# Nanobody edits against large ribosomal subunit protein bL27m

Target, large ribosomal subunit protein bL27m: MATKKSGGSSRNGRDSKGRRLGVKLFGGEYATIGSIIVRQRGTKILPYKNVGLGRDHTIFALKEGIVSYYKDKTKTYVSIV

Starting nanobody binder, numbered sequentially along the chain: QVQLVESGGGLVQAGGSLRLSCAASGSISDANLTGWYRQAPGKQRELVAAIFWDGRLEYADSVKGRFTLSRDNAKNTVYLQMNSLKPEDTAVYYCNVVELDSYWGQGTQVTVSS

Backbone model:
């Protein structure tokens, strides 16, 4: 639930992108098809298996299942398993 | 808000073809994903074919070379041409559009007899 300041004109993408970016489903959580997993400005987290990348770099689930994050040396990926 | 209506399913012999259509009640040109899922009895719903917002096409490995996804944005309709059908393709096929929410059709049965 949003808990910060309420601002009338901030209902558009500014609040959604500037203040509410971040991981929306953490590792181990359940996703349904179409669930938002990550909102981000760039591709800090990359899509891997069973996820899609939206126009605004949002990562969403293509499959029902458990969210799983994997880090290699330099990059973080997310999948649905 | 967006309503999706599938058509074109039915019974067909192995090796045959079917063309599925999905008519949307509104524009689908800006969707993050437009495509088809299928679900066989006792199995999880799986992606068959999708067009992403950037125009990229994805196909399940099991249907590559046999199925072709296309979209007509002027008619808000997406099509799945299914050739060389196999009994393993038997399933309910669902149209899916992802925008802010994920929208689904009611499904159309495809049955492929051997």
């Amino acid at each position: 639930m949003a808990t910060k300041k309420s601002g009338g004109s901030s209902r558009n993408g500014r609040d959604s992108k500037g203040r509410r970016l971040g991981v929306k489903l953490f590792g181990g959580e359940y996703a349904t098809i179409g669930s938002i997993i990550v909102r981000q400005r760039g591709t800090k987290i990359l899509p891997y298996k069973n996820v899609g990348l939206g126009r605004d770099h949002t990562i969403f689930a293509l499959k029902e299942g458990i969210v799983s994050y994997y880090k290699d040396k330099t990059k973080t990926y997310v999948s649905i398993v | 808000q967006v309503q999706l209506v599938e058509s074109g399913g039915g019974l067909v012999q192995a090796g045959g073809s079917l063309r599925l259509s999905c008519a949307a009640s509104g524009s689908i040109s800006d969707a993050n994903l437009t495509g088809w899922y299928r679900q066989a009895p006792g199995k999880q719903r799986e992606l068959v074919a999708a067009i992403f917002w950037d125009g990229r096409l994805e196909y399940a490995d099991s249907v590559k070379g046999r199925f072709t996804l296309s979209r007509d944005n002027a008619k808000n309709t997406v099509y799945l041409q299914m050739n060389s059908l196999k009994p393993e393709d038997t399933a309910v096929y669902y149209c899916n559009v992802v925008e802010l929410d994920s929208y689904w059709g009611q499904g159309t049965q495809v049955t492929v007899s051997s």

All structures here are computed, and every effect on binding is an estimate that no experiment has tested.

## Mutant 1

Q: The starting design is the first baseline. What happens with F to G at position 52, in the binder's CDR2?

A: This edit is expected to hurt badly, and the baseline stays. Binder F52 rests against L62, a hydrophobic loop residue of the target. With glycine, the complex cannot be modeled reliably. Glycine has no side chain and loosens the backbone, so the likely cost is the nonpolar surface that the ring supplies.

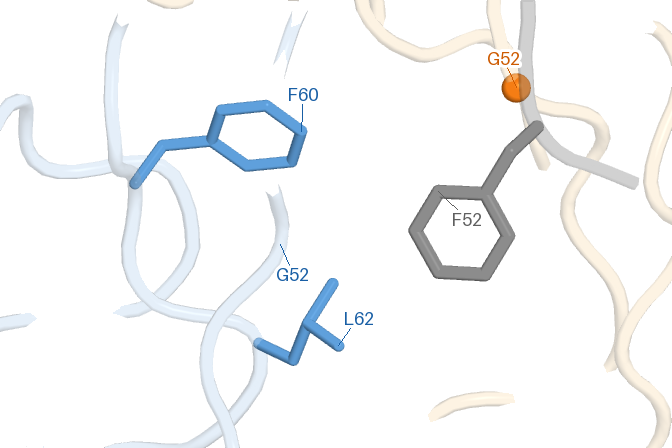
F to G at position 52 near target G52, F60 and L62, with the old side chain in gray, the new residue in orange and target residues in blue. Here and below, any dashes link polar atoms that lie close in one sampled model; a bond that most other predictions lack is treated as absent in the text.

## Mutant 2

Q: How does the binder fare with F to I at position 52?

A: The modeled interface deteriorates sharply, so F52 remains. The ring's contact with target L62 gives way to an uncertain binding arrangement. Isoleucine is hydrophobic too, but it is shorter and branches close to the backbone, which suggests that size and shape matter here as well as greasiness.

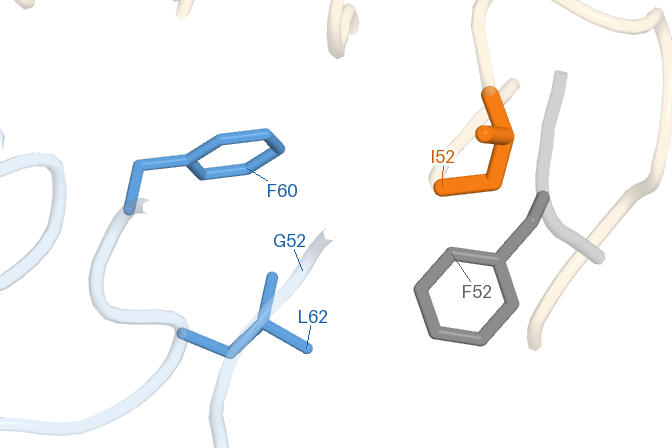
F to I at position 52, shown with target G52, F60 and L62.

## Mutant 3

Q: What follows from two CDR2 edits, F to I at position 52 and W to D at position 53?

A: The pair is expected to hurt greatly and is dropped. In the baseline, binder F52 meets target L62, while binder W53 hydrogen-bonds to the backbone of target L53 and lies against target G54 and R55. Without both rings, the binder has no dependable placement. Isoleucine at 52 is very damaging alone, so this mutant says little about the aspartate.

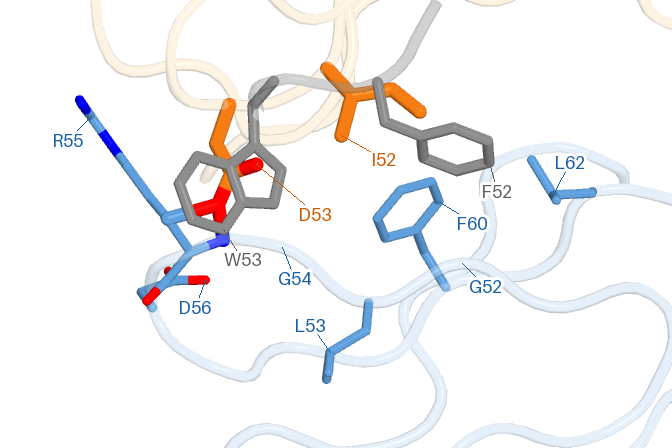
F to I at position 52 and W to D at position 53, with target L53, G54, R55, F60 and L62 among the residues drawn.

## Mutant 4

Q: What is the effect of L to M at position 33, in CDR1, together with W to R at position 53?

A: The modeled interface becomes far worse, and neither edit is kept. Binder L33 normally leans on F60 in a target strand, and binder W53 covers target L53 to R55. The mutant's position on the target is unresolved. Methionine is more flexible than leucine, and arginine brings positive charge near target R55. Either could be responsible.

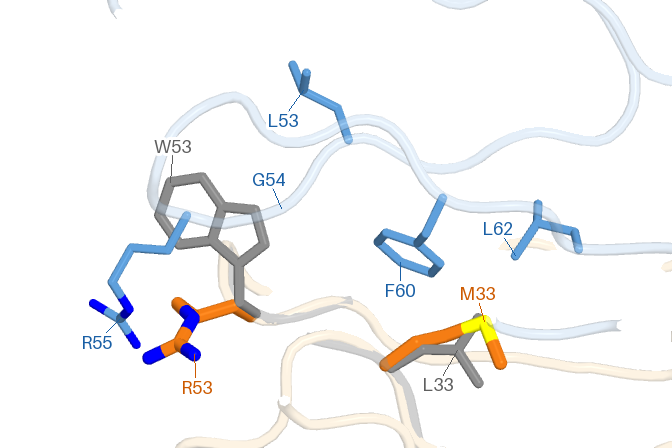
L to M at position 33 and W to R at position 53, overlaid on the baseline's pose beside target L53, G54, R55, F60 and L62.

## Mutant 5

Q: What does S to T at position 102, in CDR3, do?

A: It is expected to help, and this mutant becomes the baseline. Binder residue 102 only grazes target I33 and G34, both before and after, so the contacts do not explain the gain. Threonine keeps the hydroxyl and adds a methyl group, which might steady CDR3.

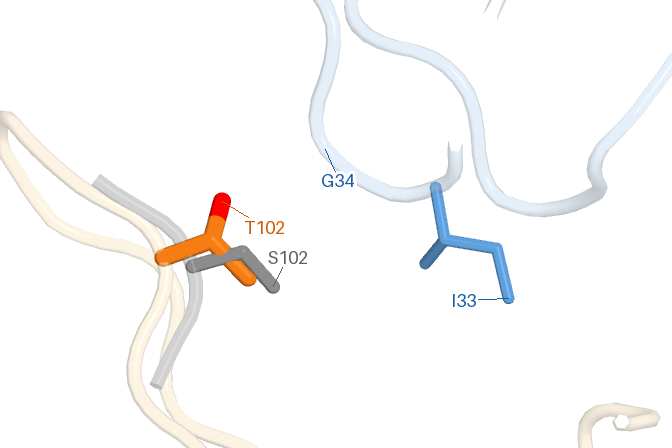
S to T at position 102, next to target I33 and G34.

## Mutant 6

Q: With T102 in place, what comes of F to D at position 52?

A: The modeled interface suffers severely, leaving the baseline as it is. Binder F52 sits against target L62, whereas the aspartate version yields no trustworthy complex. As with glycine and isoleucine, the missing ring is a plausible cause. Placing a charge against a leucine may add a further penalty.

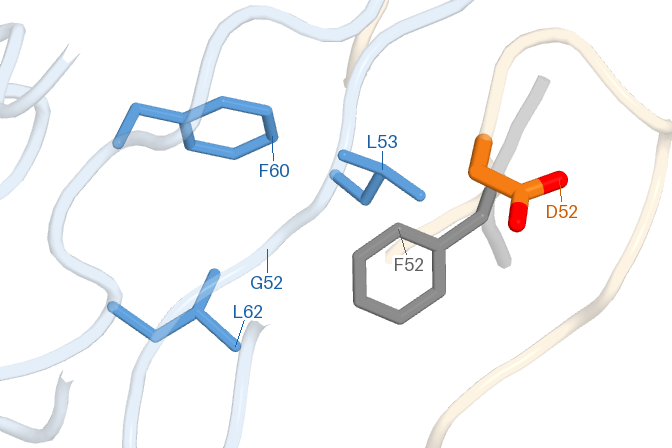
F to D at position 52, shown with target G52, L53, F60 and L62.

## Mutant 7

Q: How does D to E at position 101, in CDR3, compare with the baseline?

A: The modeled interface is essentially unchanged, and D101 is retained. Neither acid makes a lasting contact with the target. The edit preserves the charge and adds one methylene, apparently with no partner in reach.

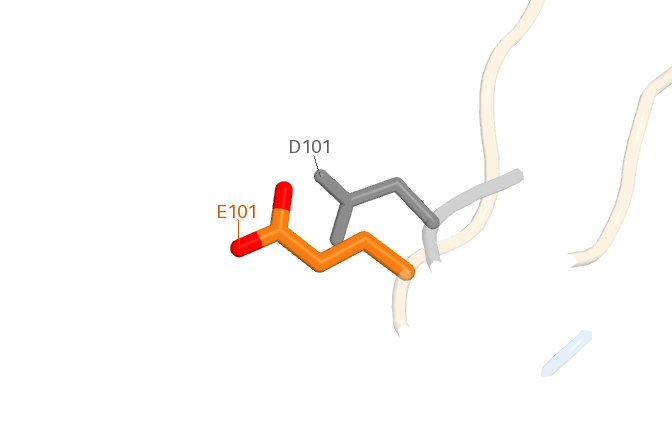
D to E at position 101, with no target residue close enough to draw.

## Mutant 8

Q: What happens when E to L at position 58, in CDR2, accompanies T to S at position 102?

A: The combination is expected to hurt and is set aside. Binder residue 58 skims target L62 as either glutamate or leucine. Binder T102 lightly touches target I33 and G34, while the restored serine settles against G34. Elsewhere, binder F52 loses its contact with target L62. That loss may matter, but the mutant also undoes a helpful edit, so the leucine cannot be blamed alone.

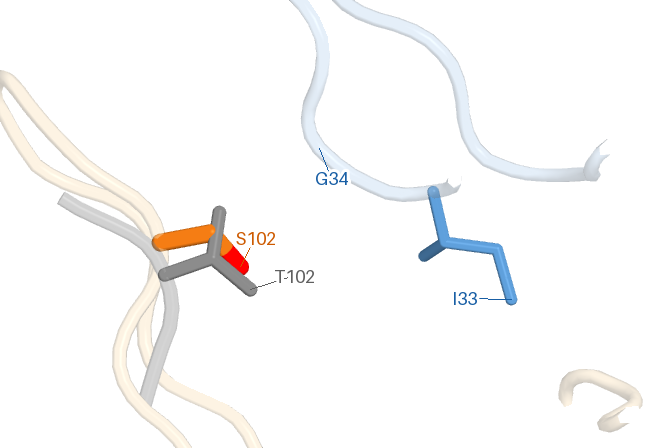
T to S at position 102, one of this mutant's two edits, beside target I33 and G34.

## Mutant 9

Q: What is the result of T to A at position 34, in CDR1?

A: No clear change in binding is expected, so the baseline keeps T34. Neither threonine nor alanine engages the target consistently. Although its neighbor, binder L33, is in the interface, this position seems able to give up a hydroxyl and a methyl at little cost.

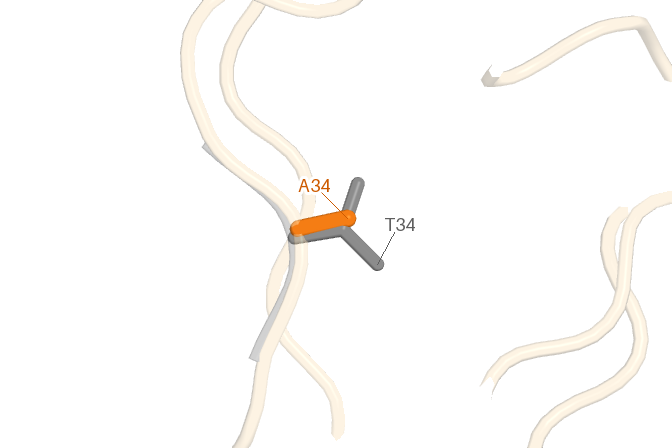
T to A at position 34, where no target residue lies near enough to be shown.

## Mutant 10

Q: How does the binder respond to F to I at position 52 plus W to Y at position 53?

A: The modeled interface deteriorates greatly, and both edits are discarded. The contacts of binder F52 with target L62, and of binder W53 with target L53 to R55, give way to an ill-defined complex. Tyrosine is aromatic and can donate a hydrogen bond, yet it does not rescue isoleucine at 52. Its effect alone remains unknown.

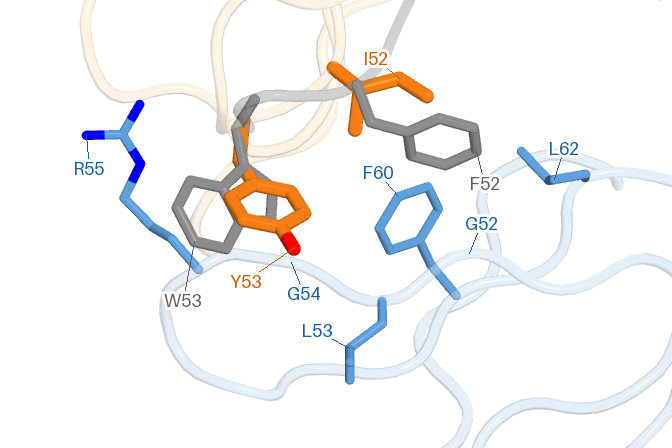
F to I at position 52 and W to Y at position 53, shown with target G52, L53, G54, R55, F60 and L62.

## Mutant 11

Q: What does L to P at position 33 do?

A: A large loss in binding is expected, so L33 stays. The leucine makes a hydrophobic contact with target F60, while the proline mutant finds no convincing placement. Proline has less reach, lacks a backbone NH and restricts the chain, so it could both remove that contact and distort CDR1.

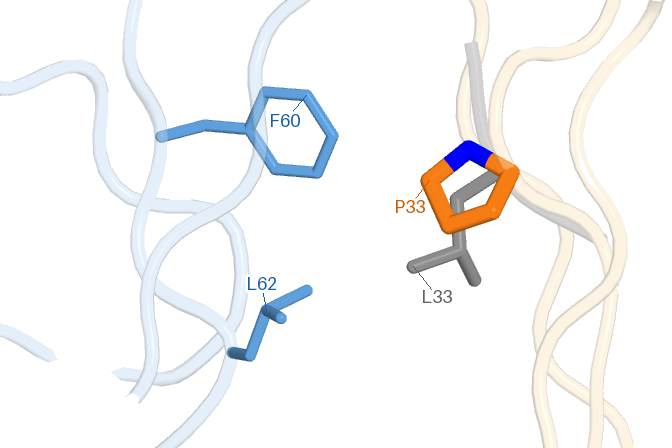
L to P at position 33, superimposed on the baseline's pose near target F60 and L62.

## Mutant 12

Q: What follows from E to N at position 58?

A: This edit is expected to hurt, and it is not carried forward. Binder E58 brushes target L62, whereas the shorter, neutral asparagine makes no regular contact. Reduced reach may contribute, but such a faint contact is a thin explanation for the decline.

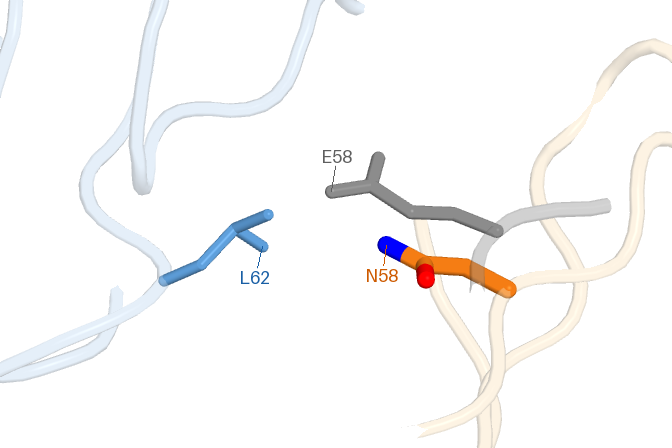
E to N at position 58, shown with target L62.

## Mutant 13

Q: How does V to I at position 98, in CDR3, affect the design?

A: The modeled interface improves, and I98 joins T102 in the baseline. Binder V98 lies against target F60. Isoleucine keeps that contact and also reaches target G34. Its extra carbon probably fills space beside the glycine, which has no side chain to get in the way, while preserving valine's branched, nonpolar character.

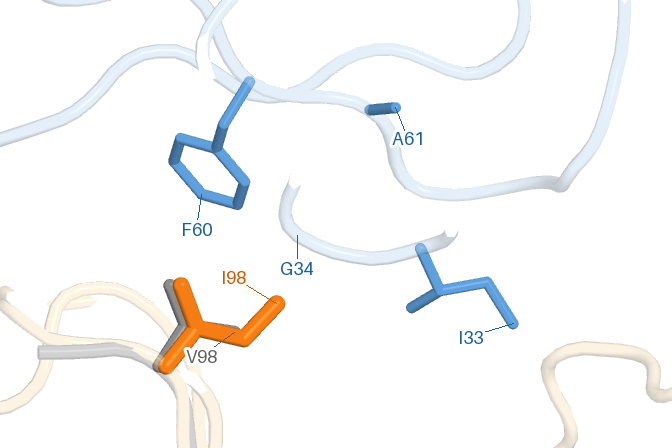
V to I at position 98, among target I33, G34, F60 and A61.

## Mutant 14

Q: What is the effect of N to F at position 32, in CDR1?

A: The edit is expected to hurt severely, and the baseline holds. Binder N32 nestles against target G54 and F60 and hydrogen-bonds to the backbone of target R55. With phenylalanine, the binding geometry is uncertain. A ring near F60 may look attractive, but it cannot replace the amide's hydrogen bonding and may be too bulky.

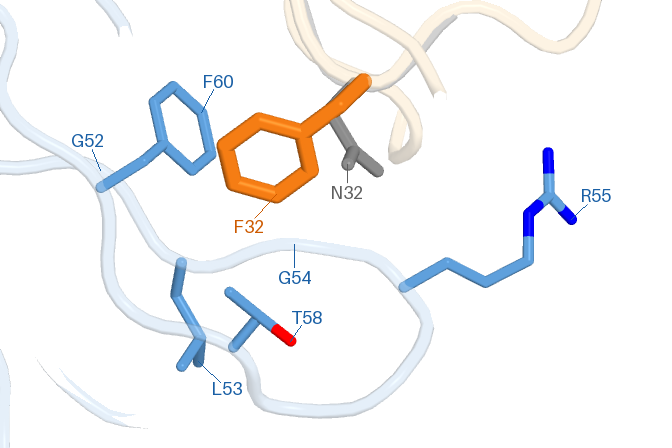
N to F at position 32, laid over the baseline's pose with target residues including G54, R55 and F60.

## Mutant 15

Q: What happens with W to D at position 53 on its own?

A: The modeled interface deteriorates markedly, so W53 is kept. Like tryptophan, the aspartate contacts target G54 and R55, but its hydrogen bond goes to the backbone of R55 instead of L53. Binder D54 also comes against target R55. Meanwhile, binder N32 loses its contact with target G54 and its bond to the R55 backbone, and binder R45 parts from target I33. These losses suggest that the large indole helps seat the whole binder, which new local contacts do not make up for.

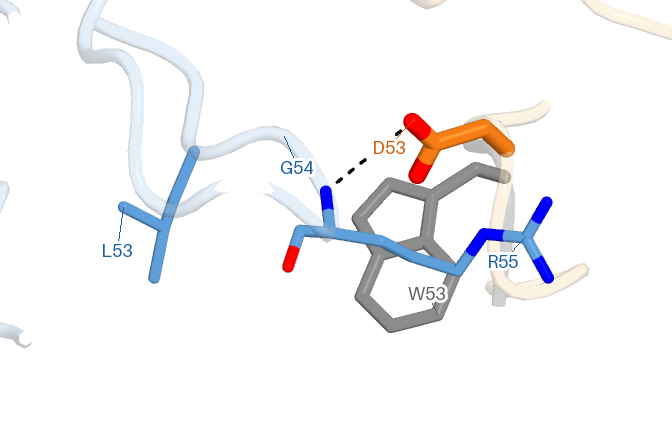
W to D at position 53, beside target L53, G54 and R55.

## Mutant 16

Q: What comes of F to L at position 52?

A: Leucine is expected to hurt and is not adopted. In this baseline, binder F52 touches both F60 and L62 of the target, while leucine holds on to neither. The decline is milder than those seen with glycine, isoleucine or aspartate on earlier baselines. Together, these edits suggest that the site needs the reach and flat face of an aromatic ring.

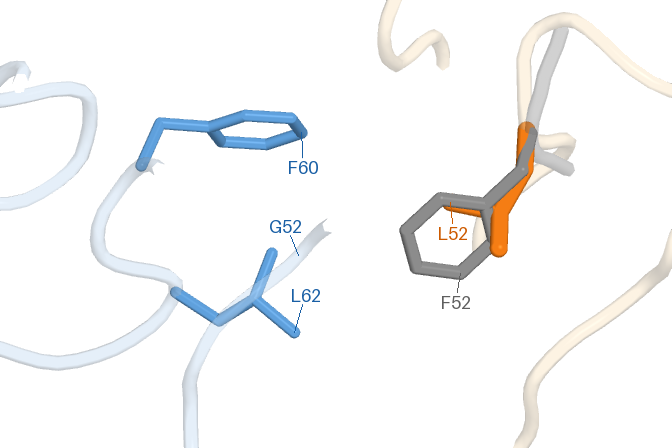
F to L at position 52, shown with target G52, F60 and L62.

## Mutant 17

Q: What results from E to Q at position 58 combined with L to E at position 100, in CDR3?

A: The modeled interface improves, and both edits enter the baseline. Binder E58 has no persistent contact in the preceding baseline, and glutamine just skims target L62. Binder L100 only grazes target R19, whereas glutamate forms salt bridges with target R19 and R39. Pairing an acid with these loop arginines is a plausible source of the gain, although neither edit is tested alone.

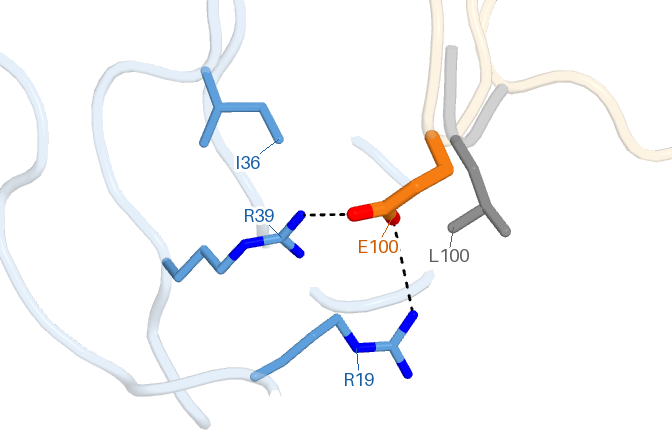
L to E at position 100, one of this mutant's two edits, near target R19, I36 and R39.

## The final design

The best design overall is mutant 17: QVQLVESGGGLVQAGGSLRLSCAASGSISDANLTGWYRQAPGKQRELVAAIFWDGRLQYADSVKGRFTLSRDNAKNTVYLQMNSLKPEDTAVYYCNVIEEDTYWGQGTQVTVSS

It carries E to Q at position 58, V to I at position 98, L to E at position 100 and S to T at position 102. Its interface is modeled with confidence, and its predicted binding is far better than that of the starting design.

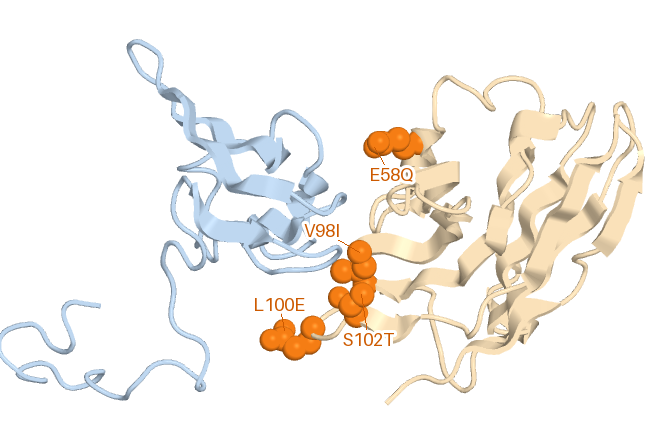
The whole final complex, with the target in pale blue, the binder in pale orange and side chains that differ from the start as orange spheres.

## What this target wants from a binder

The predictions favor nonpolar coverage of target I33, G34, F60 and L62. Binder F52 spans F60 and L62, L33 meets F60, and isoleucine at 98 reaches both F60 and G34. Threonine is preferred to serine at binder position 102, which ends up against G34.

The binder's framework contributes in the final model too, although these positions are never varied. Y37, R45 and W104 lie against target I33, Y37 also contacts L62 and hydrogen-bonds to its backbone, and Q44 bonds to the backbone of target E64.

Along target L53 to R55, the predictions favor residues that combine close fit with hydrogen bonds to the backbone: a small amide at binder position 32 and tryptophan at 53. Near target R19 and R39, they favor glutamate at binder position 100, judged only in combination with Q58.

The edits expected to hurt most are glycine, isoleucine or aspartate at binder position 52, aspartate at 53, proline at 33 and phenylalanine at 32. Leucine at 52 and asparagine at 58 are also disfavored, while the modest edits at 34 and 101, which make no lasting contact, bring no predicted benefit.